Substitutions in an antibody Fv designed against a Spirosoma carrier domain-containing protein

The target was a carrier domain-containing protein from Spirosoma, or possibly one domain of it: MTNYERAFQKLQQFLSRTFTLPYSTIAAYQQLQGTLGLSEWEFTEAVVVLETHFGVVLPDEALTPRLTVGELCTLVSQQAGIPNR

The starting Fv, numbered sequentially along each chain (H: for heavy, L: for light), was: VH: EVQLQESGPSLVKPSQTLSLTCSVTGDEDEEWFQSWIRKFPGNKLEYMGYISLFGYIIYHPSLKSRISITRDTSKNQYYLQLNSVTTEDTATYYCASRTPDVWGAGTTVTVSS VL: DIVLTQSPATLSVTPGDSVSLSCRASQSVGNRFHWYQQKSHESPRLLIKYAYYRTSGIPSRFSGSGSGTDFTLSINSVETEDFGMYFCQQGDNDEATFGGGTKLEIK

A model of the two together, with the target as the first chain:
């Protein structure tokens, strides 16, 4: 699996477990704070979960209010090696 | 699968502190949020508050002056304290997940002299 | 404070009937709208999440509809195991509110 695919799978599991979001609503084009309905705080929690899991730090300026699922996974993939495979 | 079980007294006197424990077992992921919900006689449900996986706590505004939610991550236990109870706090108390989509078995607490 | 009003309070039906349970909000609600079932001596269980989506293991005879202020839980061909209480919820955390419930009972 690519780093992007690993990030997507982890984010999908977190969103489904934490917010009970249906898997069918979690697609790359969906905005985390928009169409998925995460608050700013909830978005921050999702980011921290991914940063912790992959051992990365995402740049604050890239974490915009309109950020999509796919864009977040791309950011994680770009910052990550394969720290836990 | 995650399992939740409440424990604590079934009878508490007015003005005392109600203390409940939620024990979490099963496949516990690192991302667990814990809430407390109560059901009054007459089927009214109230979301009392929650604690996030990072220890951030939110309380229902009506309870904020007398509620405390804490945890012990080493024991995988979560705690509810409700100070200065009255007969109006008589309810079934549930520990639950965030939404909630996972509920404990529930424990009925009667506040009576 | 968003008030959820469920109607009817009690619904008496014969197994095989199809029914609709109403939940009306005092103001428009977001996407965090859920339906729960609670049978006697059991904990609530999540039936329908985000207004439309059945929880895993929930039979296809259950469906949800509605948006804004008016929401409906539909049960197509009620079975004997469906009798009990049904609650709606909007929001989560300190902003969550629940309806007063509809009791589905055998006629």
């Amino acid at each position: 699996m690519t780093n992007y695919e690993r990030a997507f799978q982890k984010l999908q599991q977190f969103l489904s477990r934490t917010f009970t979001l249906p898997y069918s609503t979690i697609a790359a084009y969906q905005q985390l704070q928009g169409t998925l309905g995460l608050s700013e705080w909830e978005f921050t929690e999702a980011v921290v979960v991914l940063e912790t899991h992959f051992g990365v730090v995402l740049p604050d300026e890239a974490l915009t209010p309109r950020l999509t699922v796919g864009e977040l996974c791309t950011l994680v993939s770009q910052q990550a090696g394969i720290p836990n495979r | 699968e995650v399992q939740l079980q409440e424990s604590g007294p079934s009878l508490v006197k007015p003005s005392q502190t109600l203390s409940l424990t939620c024990s979490v077992t099963g496949d516990e992921d690192e991302e667990w949020f814990q809430s407390w919900i109560r059901k009054f006689p007459g089927n009214k449900l109230e979301y009392m508050g929650y604690i996030s996986l990072f220890g951030y706590i939110i309380y229902h505004p009506s309870l904020k002056s007398r509620i405390s939610i804490t945890r012990d991550t080493s024991k995988n236990q979560y705690y509810l304290q409700l100070n200065s109870v009255t007969t109006e706090d008589t309810a079934t108390y549930y520990c639950a997940s965030r939404t909630p989509d996972v509920w404990g078995a529930g424990t009925t607490v009667t506040v009576s002299s | 404070d968003i008030v959820l009003t469920q109607s009817p309070a009690t619904l008496s039906v014969t197994p095989g009937d199809s029914v609709s349970l109403s939940c009306r909000a005092s103001q428009s609600v977001g996407n965090r709208f859920h339906w729960y079932q609670q049978k006697s001596h059991e904990s609530p269980r999540l039936l329908i999440k985000y207004a439309y989506y059945r929880t895993s293991g929930i039979p296809s005879r259950f469906s949800g509809s509605g948006s804004g202020t008016d929401f409906t839980l539909s049960i197509n061909s009620v079975e004997t195991e469906d009798f009990g209480m049904y609650f709606c919820q909007q929001g989560d955390n300190d902003e969550a509110t629940f309806g007063g419930g509809t009791k589905l009972e055998i006629k």

Every structure described here, and every gain, loss or neutral effect, was a computational estimate rather than a measurement.

With H:Y56R, the binder was predicted to rank far below the parent sequence. H:Tyr56, in CDR-H2, had rested against target Trp41, and the arginine mutant could not be docked with confidence. A flexible, charged side chain was probably a poor replacement for an aromatic ring beside that indole.

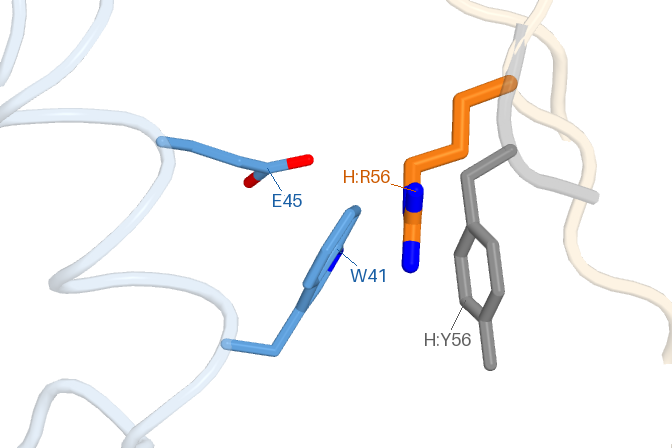
H:Y56R overlaid on the parent pose near target Trp41 and Glu45, with the old side chain gray, the new one orange and target residues blue. Each close-up shows one of several predicted models, with close polar atoms joined by dashes; some don't hold up in repeat predictions, and the text doesn't count them.

The modelled affinity of the H:D27S mutant was much lower than the parent's, and its binding mode was uncertain. H:Asp27, in CDR-H1, had only grazed target Arg17, so the contacts did not explain a loss this large. Its charge or an influence on loop shape may have mattered.

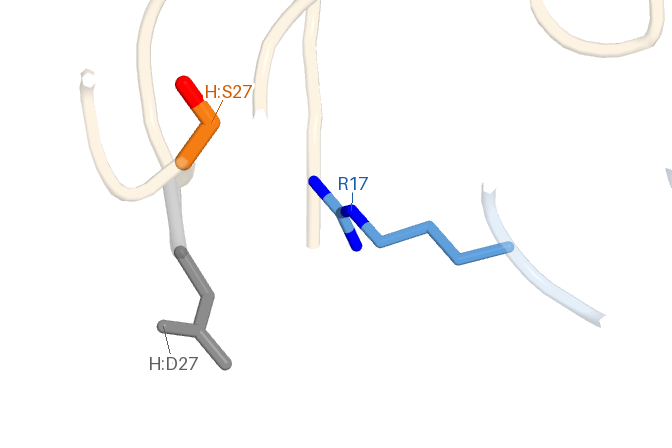
H:D27S overlaid on the parent pose beside target Arg17.

H:D101T looked like a large step backward in predicted binding. H:Asp101, in CDR-H3, had lain against target Thr20, and with threonine no reliable complex emerged. The substitution removed a negative charge near target Arg17 and added a β-branch, either of which could have unsettled this loop.

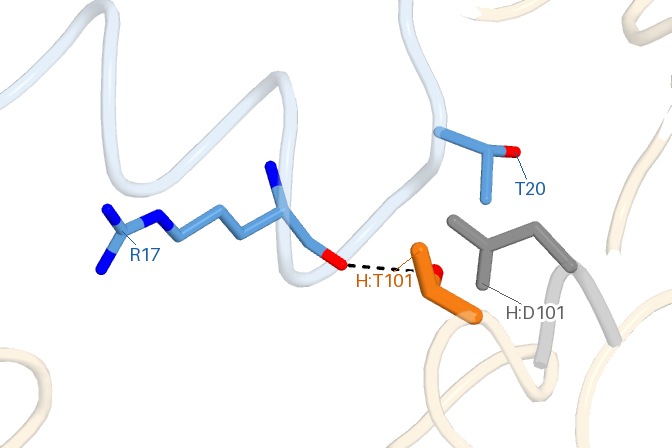
H:D101T with target Arg17 and Thr20.

H:D29R was computed to be strongly destabilizing for binding. H:Asp29, in CDR-H1, had leaned on target Arg17 and formed a salt bridge with it, whereas the mutant had no dependable pose. A long, positive side chain next to that arginine plausibly brought both crowding and repulsion.

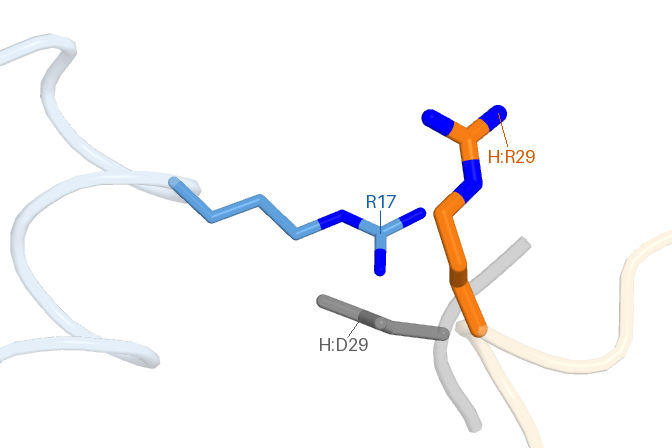
H:D29R beside target Arg17.

With H:D29L, the binder also fell far below the parent sequence in the predictions, again without a convincing placement. Leucine gave up the salt bridge to target Arg17 without reversing the charge, so repulsion could not account for both results. This site may have had little tolerance for a larger side chain, particularly a nonpolar one.

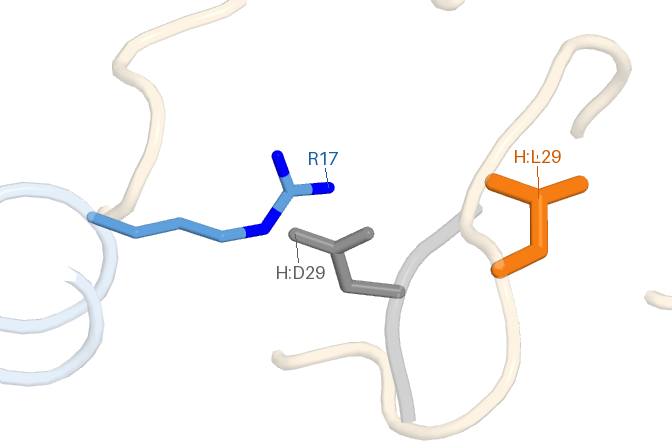
H:D29L overlaid on the parent pose beside target Arg17.

The H:T99D mutant's expected affinity was far lower than the parent's. H:Thr99, in CDR-H3, had both hydrogen-bonded to and nestled against target Thr20, and the mutant's position on the target was unresolved. Aspartate has neither threonine's hydroxyl nor its methyl, and its charge may have been costly in a close contact.

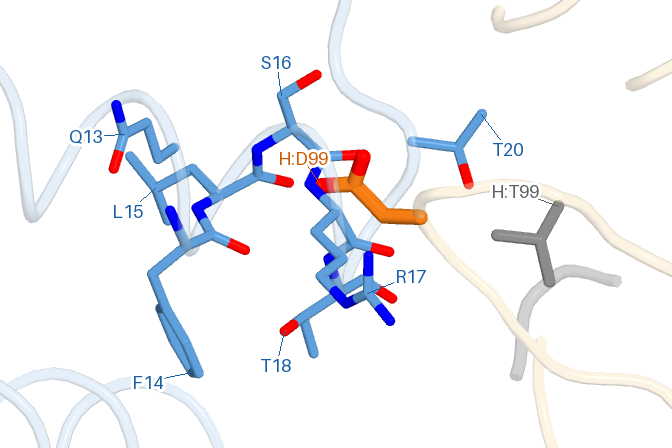
H:T99D overlaid on the parent pose, with target Gln13 through Thr18 and Thr20.

L:N31D came out as a major setback for predicted binding and yielded no trustworthy pose. L:Asn31, in CDR-L1, had only brushed target Thr35 and Leu36, too little to explain the result. One possibility was that a carboxylate, unable to donate hydrogen bonds as the amide could, sat badly near the target's backbone carbonyls.

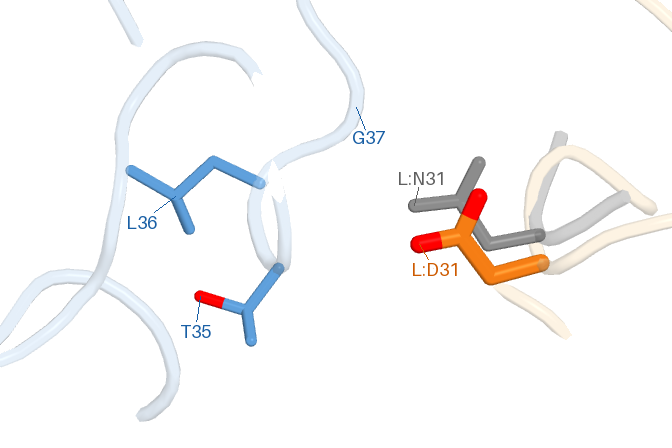
L:N31D overlaid on the parent pose near target Thr35, Leu36 and Gly37.

H:T99S was calculated to destabilize binding severely, leaving the docking in doubt. Serine kept a hydroxyl that could in principle have bonded to target Thr20. Taken with the aspartate result, this suggested that threonine's branched shape mattered too, either by filling space against Thr20 or by orienting the hydroxyl.

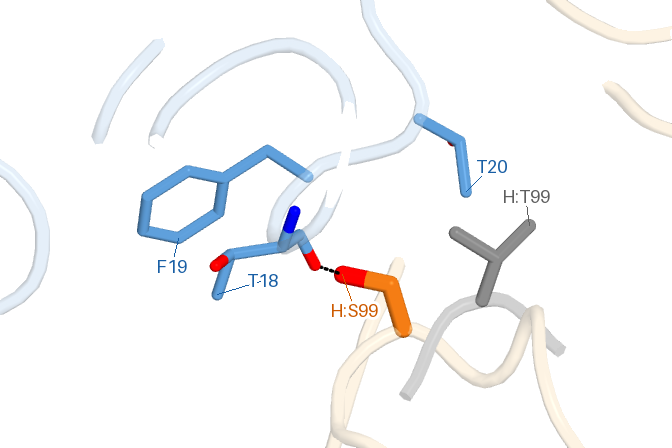
H:T99S with target Thr18, Phe19 and Thr20.

With H:E31F, the binder ranked above the parent sequence in predicted binding. H:Glu31, in CDR-H1, had made a salt bridge to target Lys10 and touched Val49. Phenylalanine gave up the ion pair but lay against target Lys10, Gln13, Phe14 and Val49. Covering this partly hydrophobic helical surface was apparently worth more than the charge interaction. This mutant became the parent sequence.

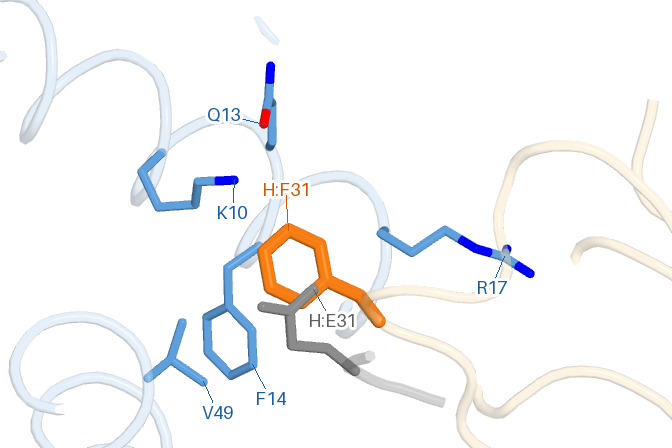
H:E31F among target Lys10, Gln13, Phe14, Arg17 and Val49.

The predicted affinity of the H:F33S mutant was higher than that of the new parent. H:Phe33, in CDR-H1, had contacted target Phe14 and Thr18 in that parent, while serine made no persistent contact. Elsewhere, L:Arg32 gained a contact with target Phe19. Removing the ring may have let the Fv settle more comfortably, though the contacts alone did not establish why. H:F33S was carried forward with H:E31F as the parent sequence.

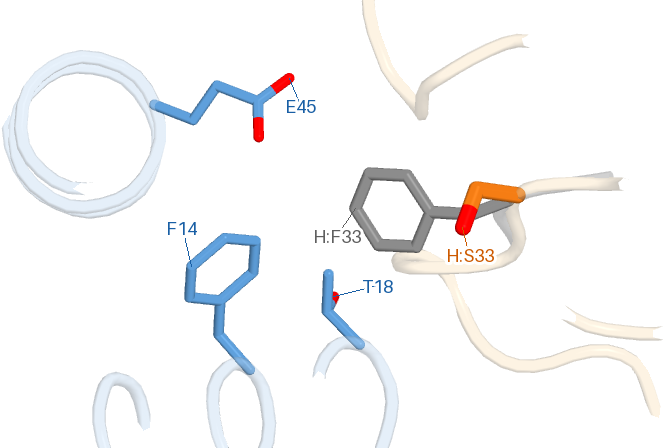
H:F33S near target Phe14, Thr18 and Glu45.

H:E30D looked like a wash in the predictions, and the parent sequence was kept. H:Glu30, in CDR-H1, had formed a salt bridge with target Lys10, but the shorter aspartate held no stable contact. The contact between L:Arg32 and target Phe19 also disappeared. Neither interaction seemed to contribute much, which made that Phe19 contact a doubtful explanation for the preceding gain.

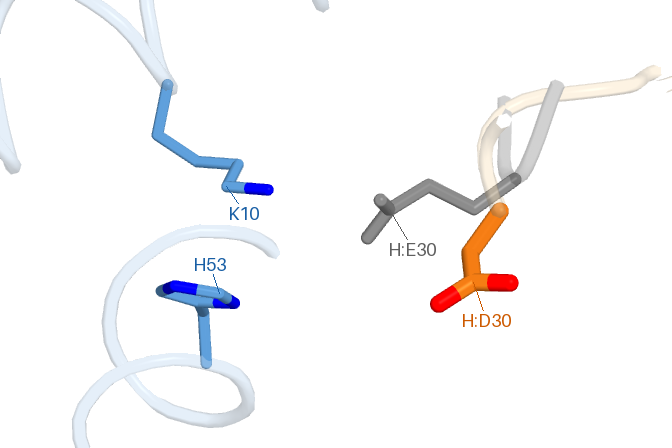
H:E30D with target Lys10 and His53.

H:D29S was computed to be neutral for binding and was not retained. In this parent, H:Asp29 still touched target Arg17, but the salt bridge to that residue came from H:Asp101. Serine lost the contact at no evident cost. Its small size may have suited the site better than arginine or leucine, although those were tested in the starting sequence, where H:Asp29 held the salt bridge.

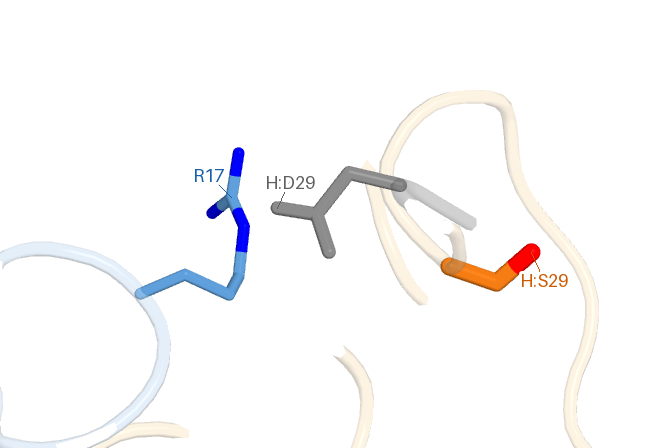
H:D29S beside target Arg17.

With L:R32Y, the binder was expected to rank well below the parent sequence. L:Arg32, in CDR-L1, had lain against target Phe19 and paired with Glu42, and no credible arrangement was found with tyrosine. A ring could offer nonpolar surface but no positive charge, which probably mattered all the more because the binder's L:Asp92 sat close to the same glutamate.

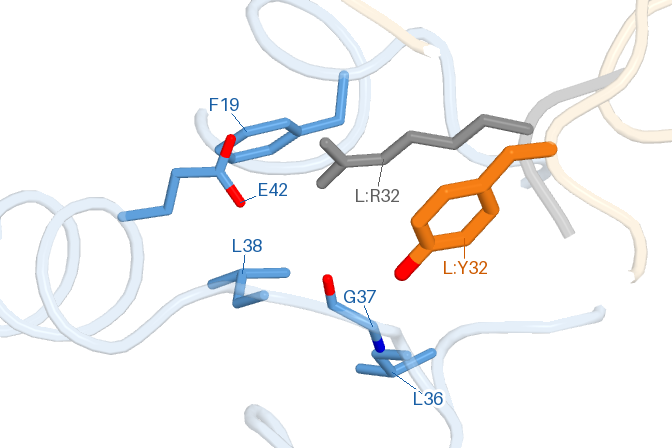
L:R32Y overlaid on the parent pose near target Phe19, Leu36, Gly37, Leu38 and Glu42.

The H:D101Y mutant's computed affinity was much lower than the parent's, with no well-defined complex. Tyrosine removed the salt bridge from H:Asp101 to target Arg17 and put a bulky ring where aspartate had touched Thr20. Since the much smaller threonine had also fared badly, the carboxylate itself was likely important.

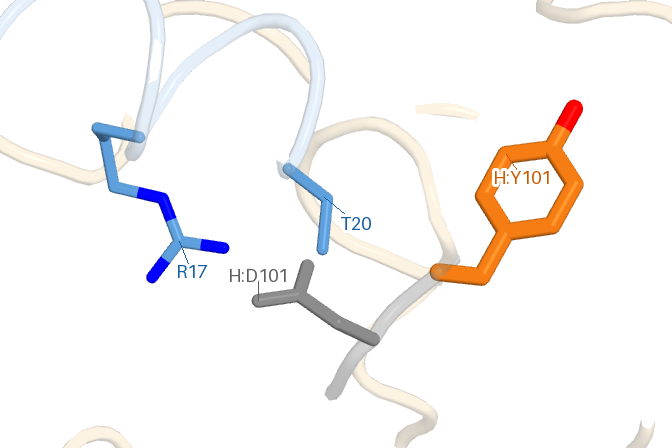
H:D101Y overlaid on the parent pose with target Arg17 and Thr20.

L:R32N looked like a sharp decline in predicted binding, and its pose could not be trusted. Asparagine was polar, but neutral and too short to reproduce arginine's reach along target Phe19 to Glu42. Together with the tyrosine result, this pointed to a need for a long, positively charged side chain.

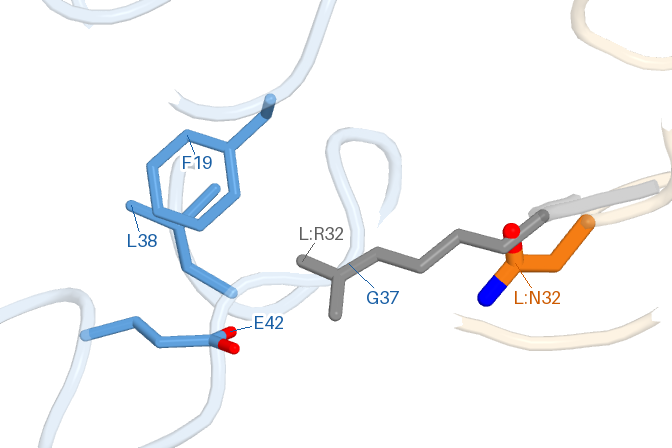
L:R32N overlaid on the parent pose near target Phe19, Gly37, Leu38 and Glu42.

The best design overall carried H:E31F and H:F33S, had a confidently modelled interface, and was predicted to bind far better than the starting Fv: VH: EVQLQESGPSLVKPSQTLSLTCSVTGDEDEFWSQSWIRKFPGNKLEYMGYISLFGYIIYHPSLKSRISITRDTSKNQYYLQLNSVTTEDTATYYCASRTPDVWGAGTTVTVSS VL: DIVLTQSPATLSVTPGDSVSLSCRASQSVGNRFHWYQQKSHESPRLLIKYAYYRTSGIPSRFSGSGSGTDFTLSINSVETEDFGMYFCQQGDNDEATFGGGTKLEIK

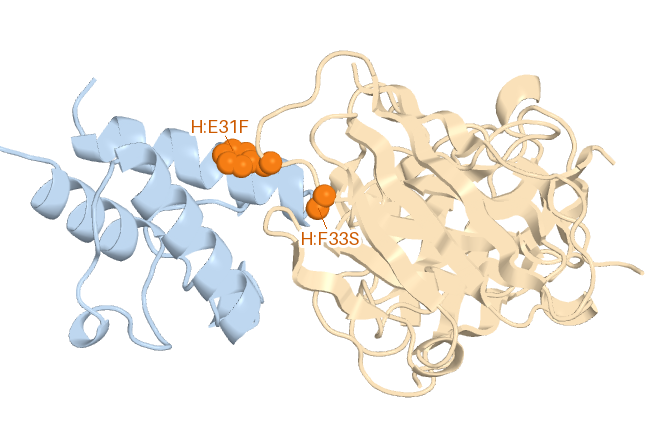
The whole final complex, with the target pale blue, the binder pale orange and the side chains that differ from the start as orange spheres.

For this target, the predictions favored aromatic cover on the helices, with an aromatic residue at H:31 over target Lys10, Gln13, Phe14 and Val49, and tyrosine at H:56 against Trp41. A small serine was preferred to phenylalanine at H:33. They also favored specific polar partners: threonine at H:99 for target Thr20, aspartate at H:101 for Arg17, and arginine at L:32 for Glu42. H:Asp27 and L:Asn31 were worth keeping despite their slight initial contacts, and the latter hydrogen-bonded to the backbone of target Thr35 in the final model.

Other parts of the modelled interface went untested. These included H:Arg98 at target Thr18, Phe19 and Glu42, H:Phe54 at Glu45, Val48 and Val49, and L:Lys49, L:Tyr50 and L:Tyr53 along the Thr20 to Pro22 loop.

The predictions tolerated aspartate at H:30 and, in the improved background, serine at H:29. They argued against arginine or leucine at H:29, against removing the charge at H:27, H:101 or L:32, and against even such conservative changes as serine at H:99 or aspartate at L:31.